# Mutating a minibinder against a DUF3617 domain-containing protein

The target is a DUF3617 domain-containing protein from Ectothiorhodospira.

Target sequence: MRIRPLILTAAVALLLPLGVQADELDIQPGQWEFTNVTSVEGDTPFPEQTHTSTECITAEDVARGPDFLQVEENCEVSNMDMTSSSMTYDMVCVEDGMEVDMRAELQFMGDRMEGHMTANLESPMGPLVMRTDITGERIGECE

Starting binder sequence: QEFSEEQEKLLEYLEFLYEITSIIKKVFRLMVKQFEKLAKKSKNEESREQFEFVIKIFKSQYNFFKFLEKIFKYLIKIIKQ

The predicted pose of the binder on its target:
């Protein structure tokens, strides 16, 4: 009737698998370089805009508060699909009577990311379609 | 005094660039604002970290187009003098 040692060992082993399913994101912390290429589709004479920036990404970079104005809710996010390696969503906003329909698709690969965003707008100049192509690469440690 | 035909075409093009740039800036502002709300409401740390990662990308873009908007506005002002 004295089988306590074996039971204790087995019980410890059973608890470990349940706590590990919160897999880490496929986004490594560090210094990242992002390149964003923004264009307007069609025969518009808006030149393509390329912008490269660097950002420090930390696992503890939790927002302390919003940087932008806290006005009325004027956006709705839908079809949000997130995994450890991807984010896709639709978003519809109304700003100053202008409806903006957005879609984004992002992929995270640990030390790299890529994706794009499109926006369809009802502007005073007529309908516009905007696209931004995004690439990112971890280039080292933050300083 | 009166603008030349070339100056009028340049001014029209700059005003077009200014208006499109301002719209693009607003798109990025809207995305940042919405993702800040999502990050604050999120109970899942992985989702919050993804939102914060994306916020940094879109905020950088907002600041860039805000800077471009200022440049075009300034150029328009100079030409109208």
């Amino acid at each position: 009737m004295r089988i306590r040692p074996l039971i204790l060992t087995a019980a410890v082993a059973l608890l470990l698998p349940l706590g590990v399913q919160a897999d880490e994101l496929d986004i490594q912390p560090g210094q990242w370089e992002f390149t964003n290429v923004t264009s307007v589709e069609g025969d518009t004479p808006f030149p393509e805009q390329t912008h490269t920036s660097t950002e420090c990404i930390t696992a503890e970079d939790v927002a302390r508060g919003p940087d932008f104005l806290q006005v009325e809710e004027n956006c709705e996010v839908s079809n949000m699909d997130m995994t450890s390696s991807s984010m896709t969503y639709d978003m519809v906003c109304v700003e100053d009577g202008m409806e903006v329909d957005m879609r984004a698709e992002l992929q995270f690969m640990g030390d790299r990311m890529e994706g794009h965003m499109t926006a369809n707008l009802e502007s005073p100049m007529g309908p516009l379609v905007m696209r931004t192509d995004i690439t990112g690469e971890r280039i080292g440690e933050c300083e | 005094q009166e603008f030349s035909e070339e100056q009028e075409k340049l001014l029209e093009y700059l005003e077009f660039l200014y208006e499109i740039t301002s719209i693009i800036k607003k798109v990025f502002r809207l995305m940042v604002k919405q993702f800040e709300k999502l990050a604050k409401k999120s109970k899942n740390e992985e989702s919050r970290e993804q939102f914060e990662f994306v916020i940094k990308i879109f905020k950088s873009q907002y600041n860039f187009f805000k800077f471009l908007e200022k440049i075009f506005k300034y150029l328009i002002k100079i030409i109208k003098q």

All structures and binding outcomes here are computed predictions, not measurements.

## Q50->W + Y62->F

With Q50->W + Y62->F in place, the binder is predicted to underperform the starting design, which remains the current lead. On binder helix 2, tryptophan keeps Q50's contacts with target L25, M87 and F108 and reaches further, but loses target M82 and a hydrogen bond to the backbone of target T83. Without its hydroxyl, binder residue 62 also leaves target F68. Either change could be responsible.

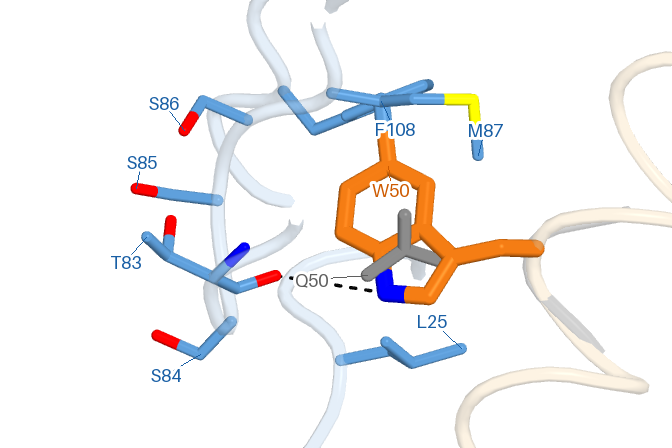
Q50->W beside target L25, T83, M87 and F108, with the old side chain gray, the new one orange and target residues blue. Only one of the repeated predictions is pictured each time, with dashes for its possible hydrogen bonds; the discussion ignores those that don't recur across predictions.

## F28->Q + E36->Q

The modelled grip of the F28->Q + E36->Q mutant loosens sharply, and no reliable bound structure emerges. In the current lead, F28 on helix 1 lies against target M117, M130 and T132. Putting a polar amide on this largely hydrophobic patch probably costs more than is gained by removing E36's repulsion with target D67.

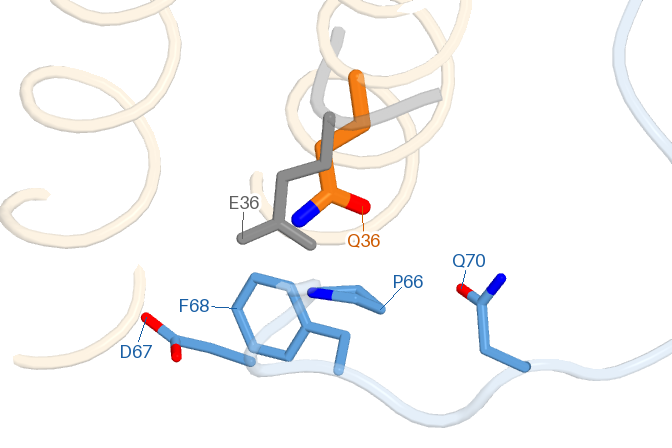
E36->Q overlaid on the current lead's pose, near target P66, D67 and F68.

## E36->K + E52->F

Judged against the current lead, E36->K + E52->F confers essentially no change in predicted binding and is not kept. Lysine removes the like-charge pairing with target D67 and rests on target F68, while phenylalanine touches target V62 as the glutamate did. Relieving a repulsion evidently does not guarantee a better design.

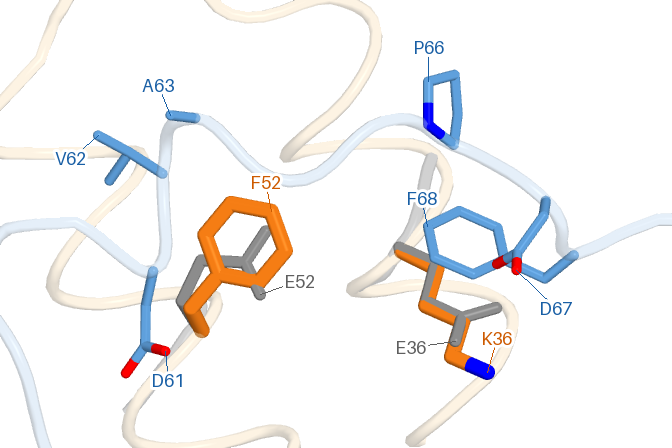
E52->F and E36->K with target V62, D67 and F68.

## K33->I + I57->V

Versus the current lead, the K33->I + I57->V mutant is probably a much weaker binder, and it cannot be placed on the target with confidence. Binder K33 only grazes the target around F68 and V71, whereas binder I57 sits against target F34, M113 and I134. Valine may underfill that hydrophobic site, but losing the lysine could matter too.

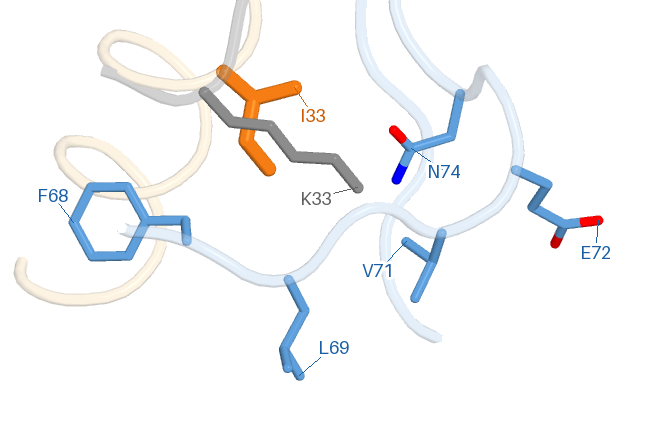
K33->I overlaid on the current lead's pose, near target F68, L69, V71 and E72.

## F53->A + K59->Y

When the binder receives F53->A + K59->Y, its predicted affinity falls steeply, leaving no dependable model of the complex. Binder F53 nestles among target I27, W32, F34, I57, F108 and M113, a pocket that alanine's methyl group cannot fill. This is the likelier cause, although tyrosine also gives up K59's salt bridge with target D67.

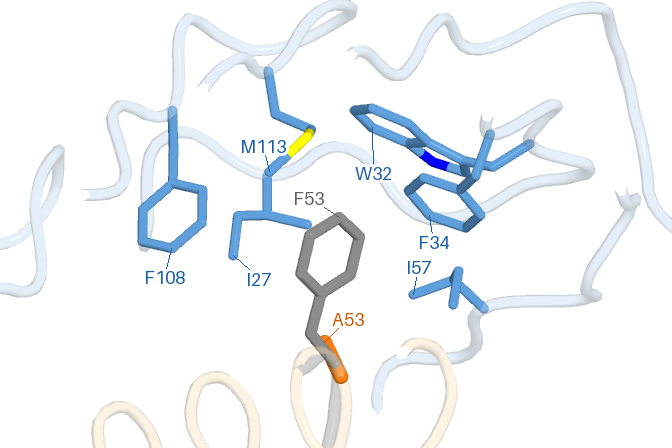
F53->A overlaid on the current lead's pose, among target I27, W32, F34, I57, F108 and M113.

## L17->N + E46->K

With L17->N + E46->K in place, the binder is predicted to outbind the current lead, and both mutations are carried forward. On helix 1, asparagine trades leucine's packing against target F46 and P47 for a hydrogen bond to the backbone of target P45, while binder Y13 loses its own bond there.

On helix 2, K46 keeps the glutamate's contacts with target L25 and the D23 backbone. A positive charge plausibly suits this acidic stretch, but the pair does not reveal which mutation helps.

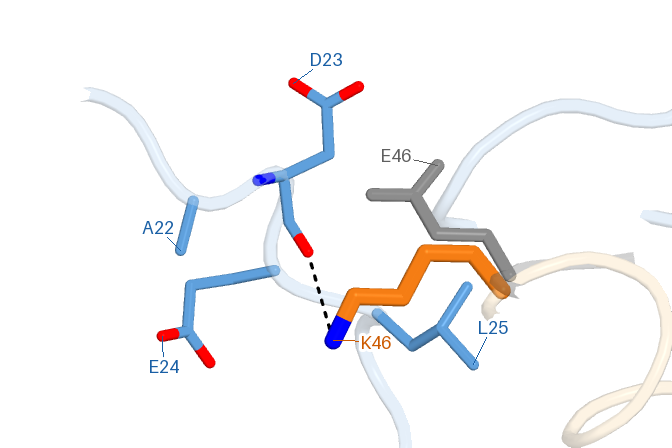
E46->K beside target A22, D23, E24 and L25.

## V32->E + F51->L

The predicted grip of the V32->E + F51->L mutant loosens, so the current lead stands. Glutamate loses valine's contact with target F68. Binder F51 spans target M80, M82 and M87, but leucine reaches only M82. Flexible methionines mould well around an aromatic ring, so both mutations appear to sacrifice useful nonpolar packing.

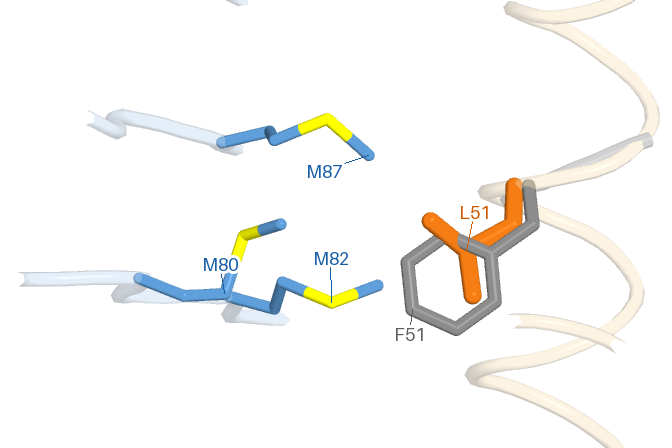
F51->L with target M80, M82 and M87.

## E19->R + V54->L

Judged against the current lead, E19->R + V54->L confers greatly diminished predicted binding. Arginine lies on target M125 as glutamate did, and leucine adds target F108 to valine's contacts with M87 and L106. Elsewhere, binder Q34 loses a hydrogen bond to target E73. The larger leucine might crowd its site, but the contacts do not explain so large a drop.

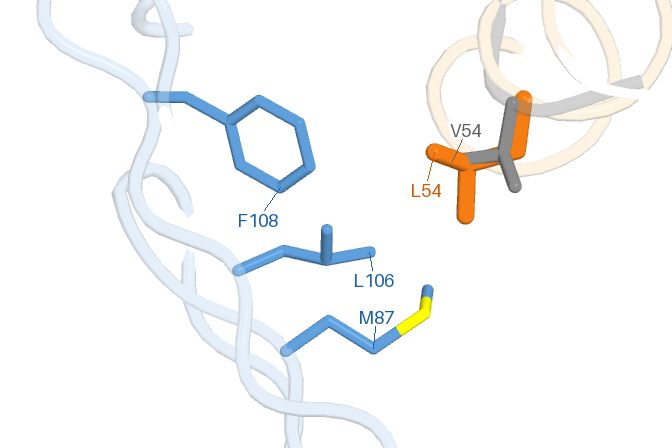
V54->L with target M87, L106 and F108.

## Y13->L + R48->Y

Versus the current lead, the Y13->L + R48->Y mutant is probably the weaker binder by a wide margin. Leucine still touches target P45, and tyrosine reaches target V62, where arginine had no lasting contact. Aromatic rings stack well on proline, so the loss of binder Y13 may matter, though the size of the decline is unexplained.

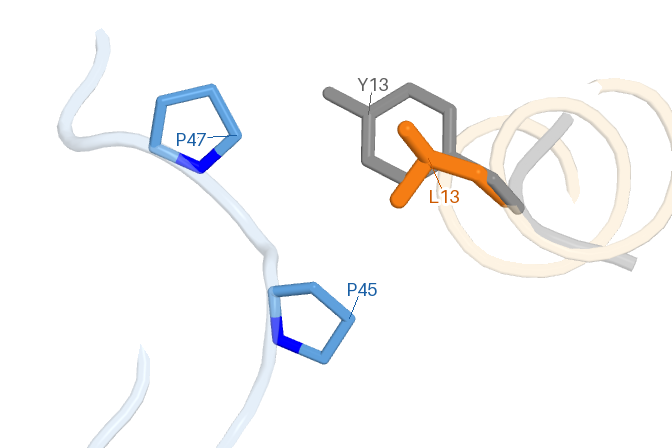
Y13->L beside target P45 and P47.

## K26->S + F28->L

The mutations K26->S + F28->L lower the binder's predicted affinity. Serine loses the lysine's contact with target M98. Leucine merely brushes target M117, where phenylalanine also covered M130 and T132. Together with the glutamine mutant, this suggests that binder position 28 needs size as well as hydrophobicity.

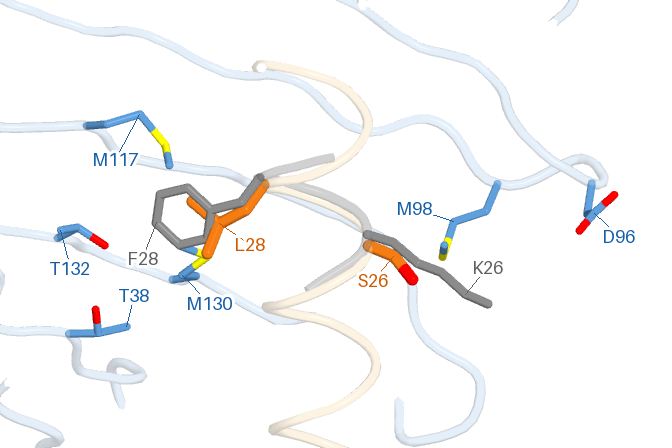
F28->L and K26->S with target D96, M98, M117, M130 and T132.

## N17->G + E49->N

With N17->G + E49->N in place, the binder is expected to underperform the current lead. Glycine gives up the hydrogen bond to target P45, hardly reaches target F46 and tends to destabilize helices. The shorter asparagine at binder position 49 retains little of glutamate's contact with target L25. Both could contribute.

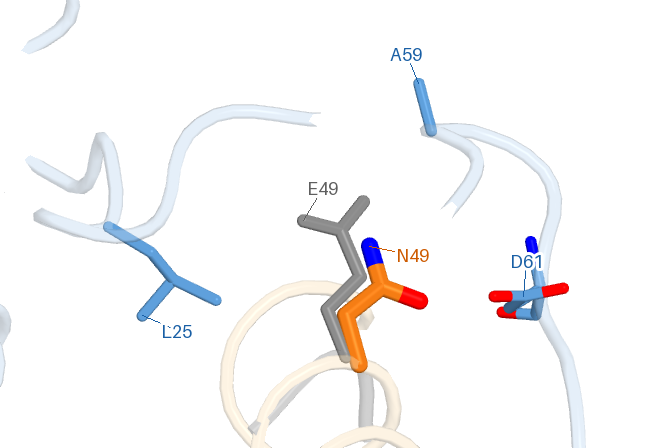
E49->N near target L25, A59 and D61.

## F28->W + F64->Y

The modelled grip of the F28->W + F64->Y mutant neither tightens nor loosens, and the current lead is retained. Tryptophan covers target M117, M130 and T132 just as phenylalanine does, consistent with a preference for a large aromatic. Tyrosine keeps target H51 and adds a hydrogen bond to target Q49, but binder N17 loses its bond to target P45.

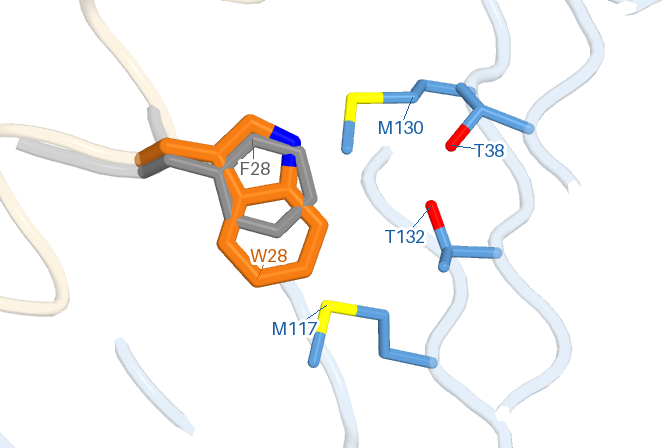
F28->W with target T38, M117, M130 and T132.

## N17->L + E49->Q

Judged against the current lead, N17->L + E49->Q confers no clear change in predicted binding and is not adopted. The restored leucine rests on target F46, and binder Y13 regains its hydrogen bond to target P45. Glutamine keeps target L25 and bonds to the backbone of target A59.

Since N17 can be reverted without evident cost, E46->K may have driven the earlier gain, unless E49->Q is compensating here.

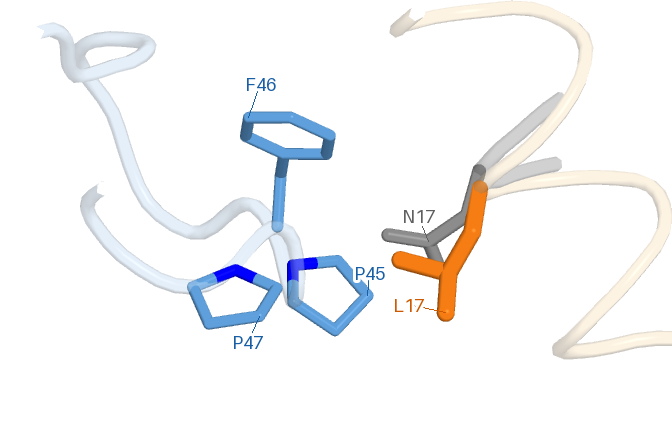
N17->L beside target P45, F46 and P47.

## Y13->M + Y62->I

Versus the current lead, the Y13->M + Y62->I mutant is probably the weaker binder. Methionine scarcely reaches target P45, and isoleucine loses target F68. Each binder tyrosine has now been replaced in two different ways, always in a poorer mutant. This suggests that both are useful, though neither is mutated alone.

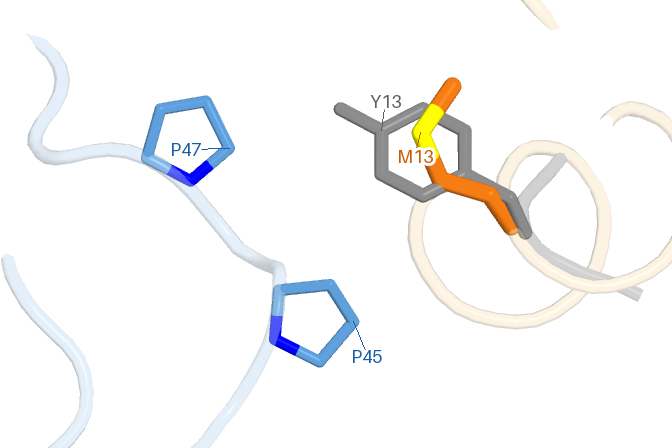
Y13->M beside target P45 and P47.

## K33->Y + F65->H

When the binder receives K33->Y + F65->H, its predicted affinity falls. In the current lead, K33 lies against target F68 and E73; tyrosine keeps only E73 and lacks a charge to complement it. The smaller, more polar histidine loses F65's contact with target Q49 and only skims target T38. Reduced packing at either site could explain the decline.

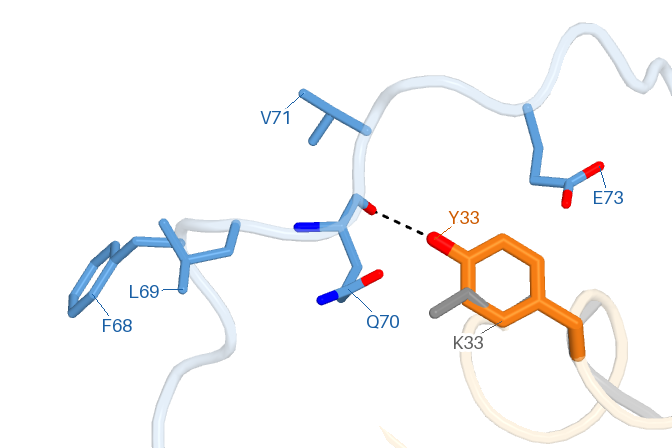
K33->Y near target F68, Q70, V71 and E73.

## F16->V + I20->A

With F16->V + I20->A in place, the binder is predicted to underperform the current lead. Valine keeps target P45 and M125 but loses T44, while alanine keeps target F46 but loses M125 and L128. These helix 1 positions face nonpolar residues in and beside the target's loops, which the smaller side chains probably cover less well.

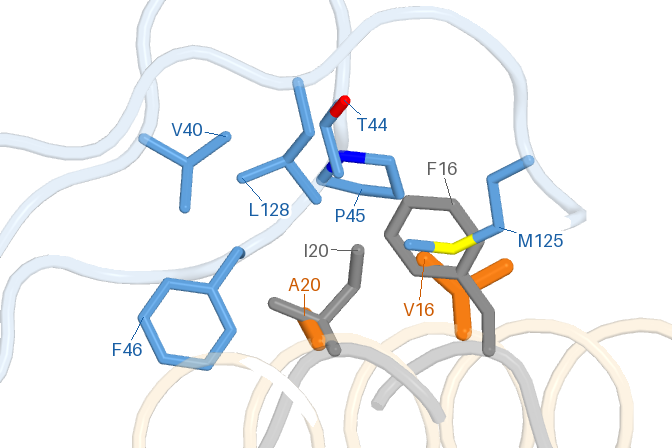
F16->V and I20->A with target T44, P45, F46, M125 and L128.

## E36->V + Q50->I

The predicted grip of the E36->V + Q50->I mutant tightens, and it becomes the current lead. Isoleucine gives up the hydrogen bond to target T83 but keeps target L25, M82, M87 and F108. A compact hydrophobic residue plausibly suits this site better than polar glutamine or bulky tryptophan.

Valine touches target R64, whereas E36 only grazed target P66 and F68, and it removes a negative charge facing an acidic target. The credit cannot be divided between the two mutations.

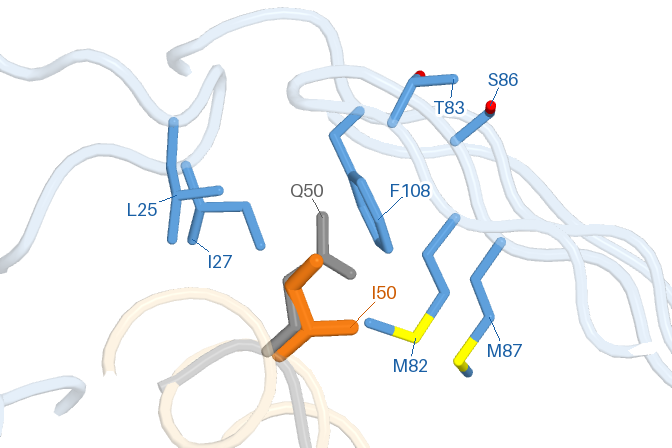
Q50->I among target L25, M82, T83, M87 and F108.

## V54->L + F64->H

Judged against the current lead, V54->L + F64->H confers diminished predicted binding and is not kept. Leucine adds target L106 to valine's contact with M87. Histidine keeps target H51 and bonds to target Q49, as tyrosine did. Elsewhere, binder Q34 loses target C75 and binder F35 loses target M80. Both mutants carrying L54 fare poorly, hinting that the extra bulk disturbs the fit.

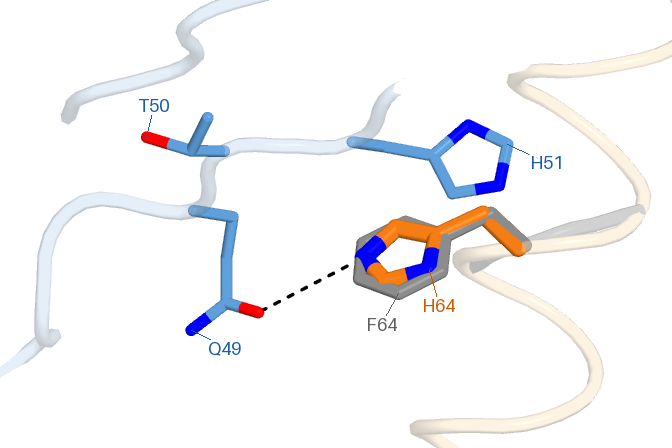
F64->H beside target Q49, T50 and H51.

## What this target wants from a binder

The best design carries L17->N + E36->V + E46->K + Q50->I. It is predicted to bind better than the starting design, with a confidently modelled interface.

Final binder sequence: QEFSEEQEKLLEYLEFNYEITSIIKKVFRLMVKQFVKLAKKSKNEKSREIFEFVIKIFKSQYNFFKFLEKIFKYLIKIIKQ

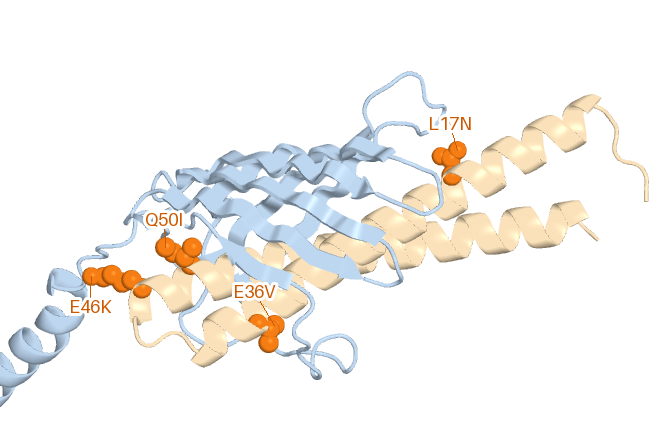
The final complex, with the target pale blue, the binder pale orange and side chains that differ from the start as orange spheres.

The predictions favor two helices laying hydrophobic side chains across the target's methionine-rich strands. Because mutations come in pairs, each preference is an inference. On binder helix 1, position 28 suits a large aromatic over target M117 and M130, while Y13, F16 and I20 cover the region around target P45, F46 and M125. On helix 2, F53 and I57 fill the pocket around target F34, and F51, I50 and V54 meet target M87 and its neighbors. Binder Y62 and F65 also seem worth keeping.

At the edges, the predictions favor lysine at binder positions 26, 33 and 46, near acidic target residues, and accept valine at 36. Position 17 tolerates asparagine or leucine. They disfavor shrinking the hydrophobic anchors or making them polar, placing glycine at 17, and oversizing positions 50 and 54. Extra contacts or a new hydrogen bond do not by themselves signal stronger predicted binding.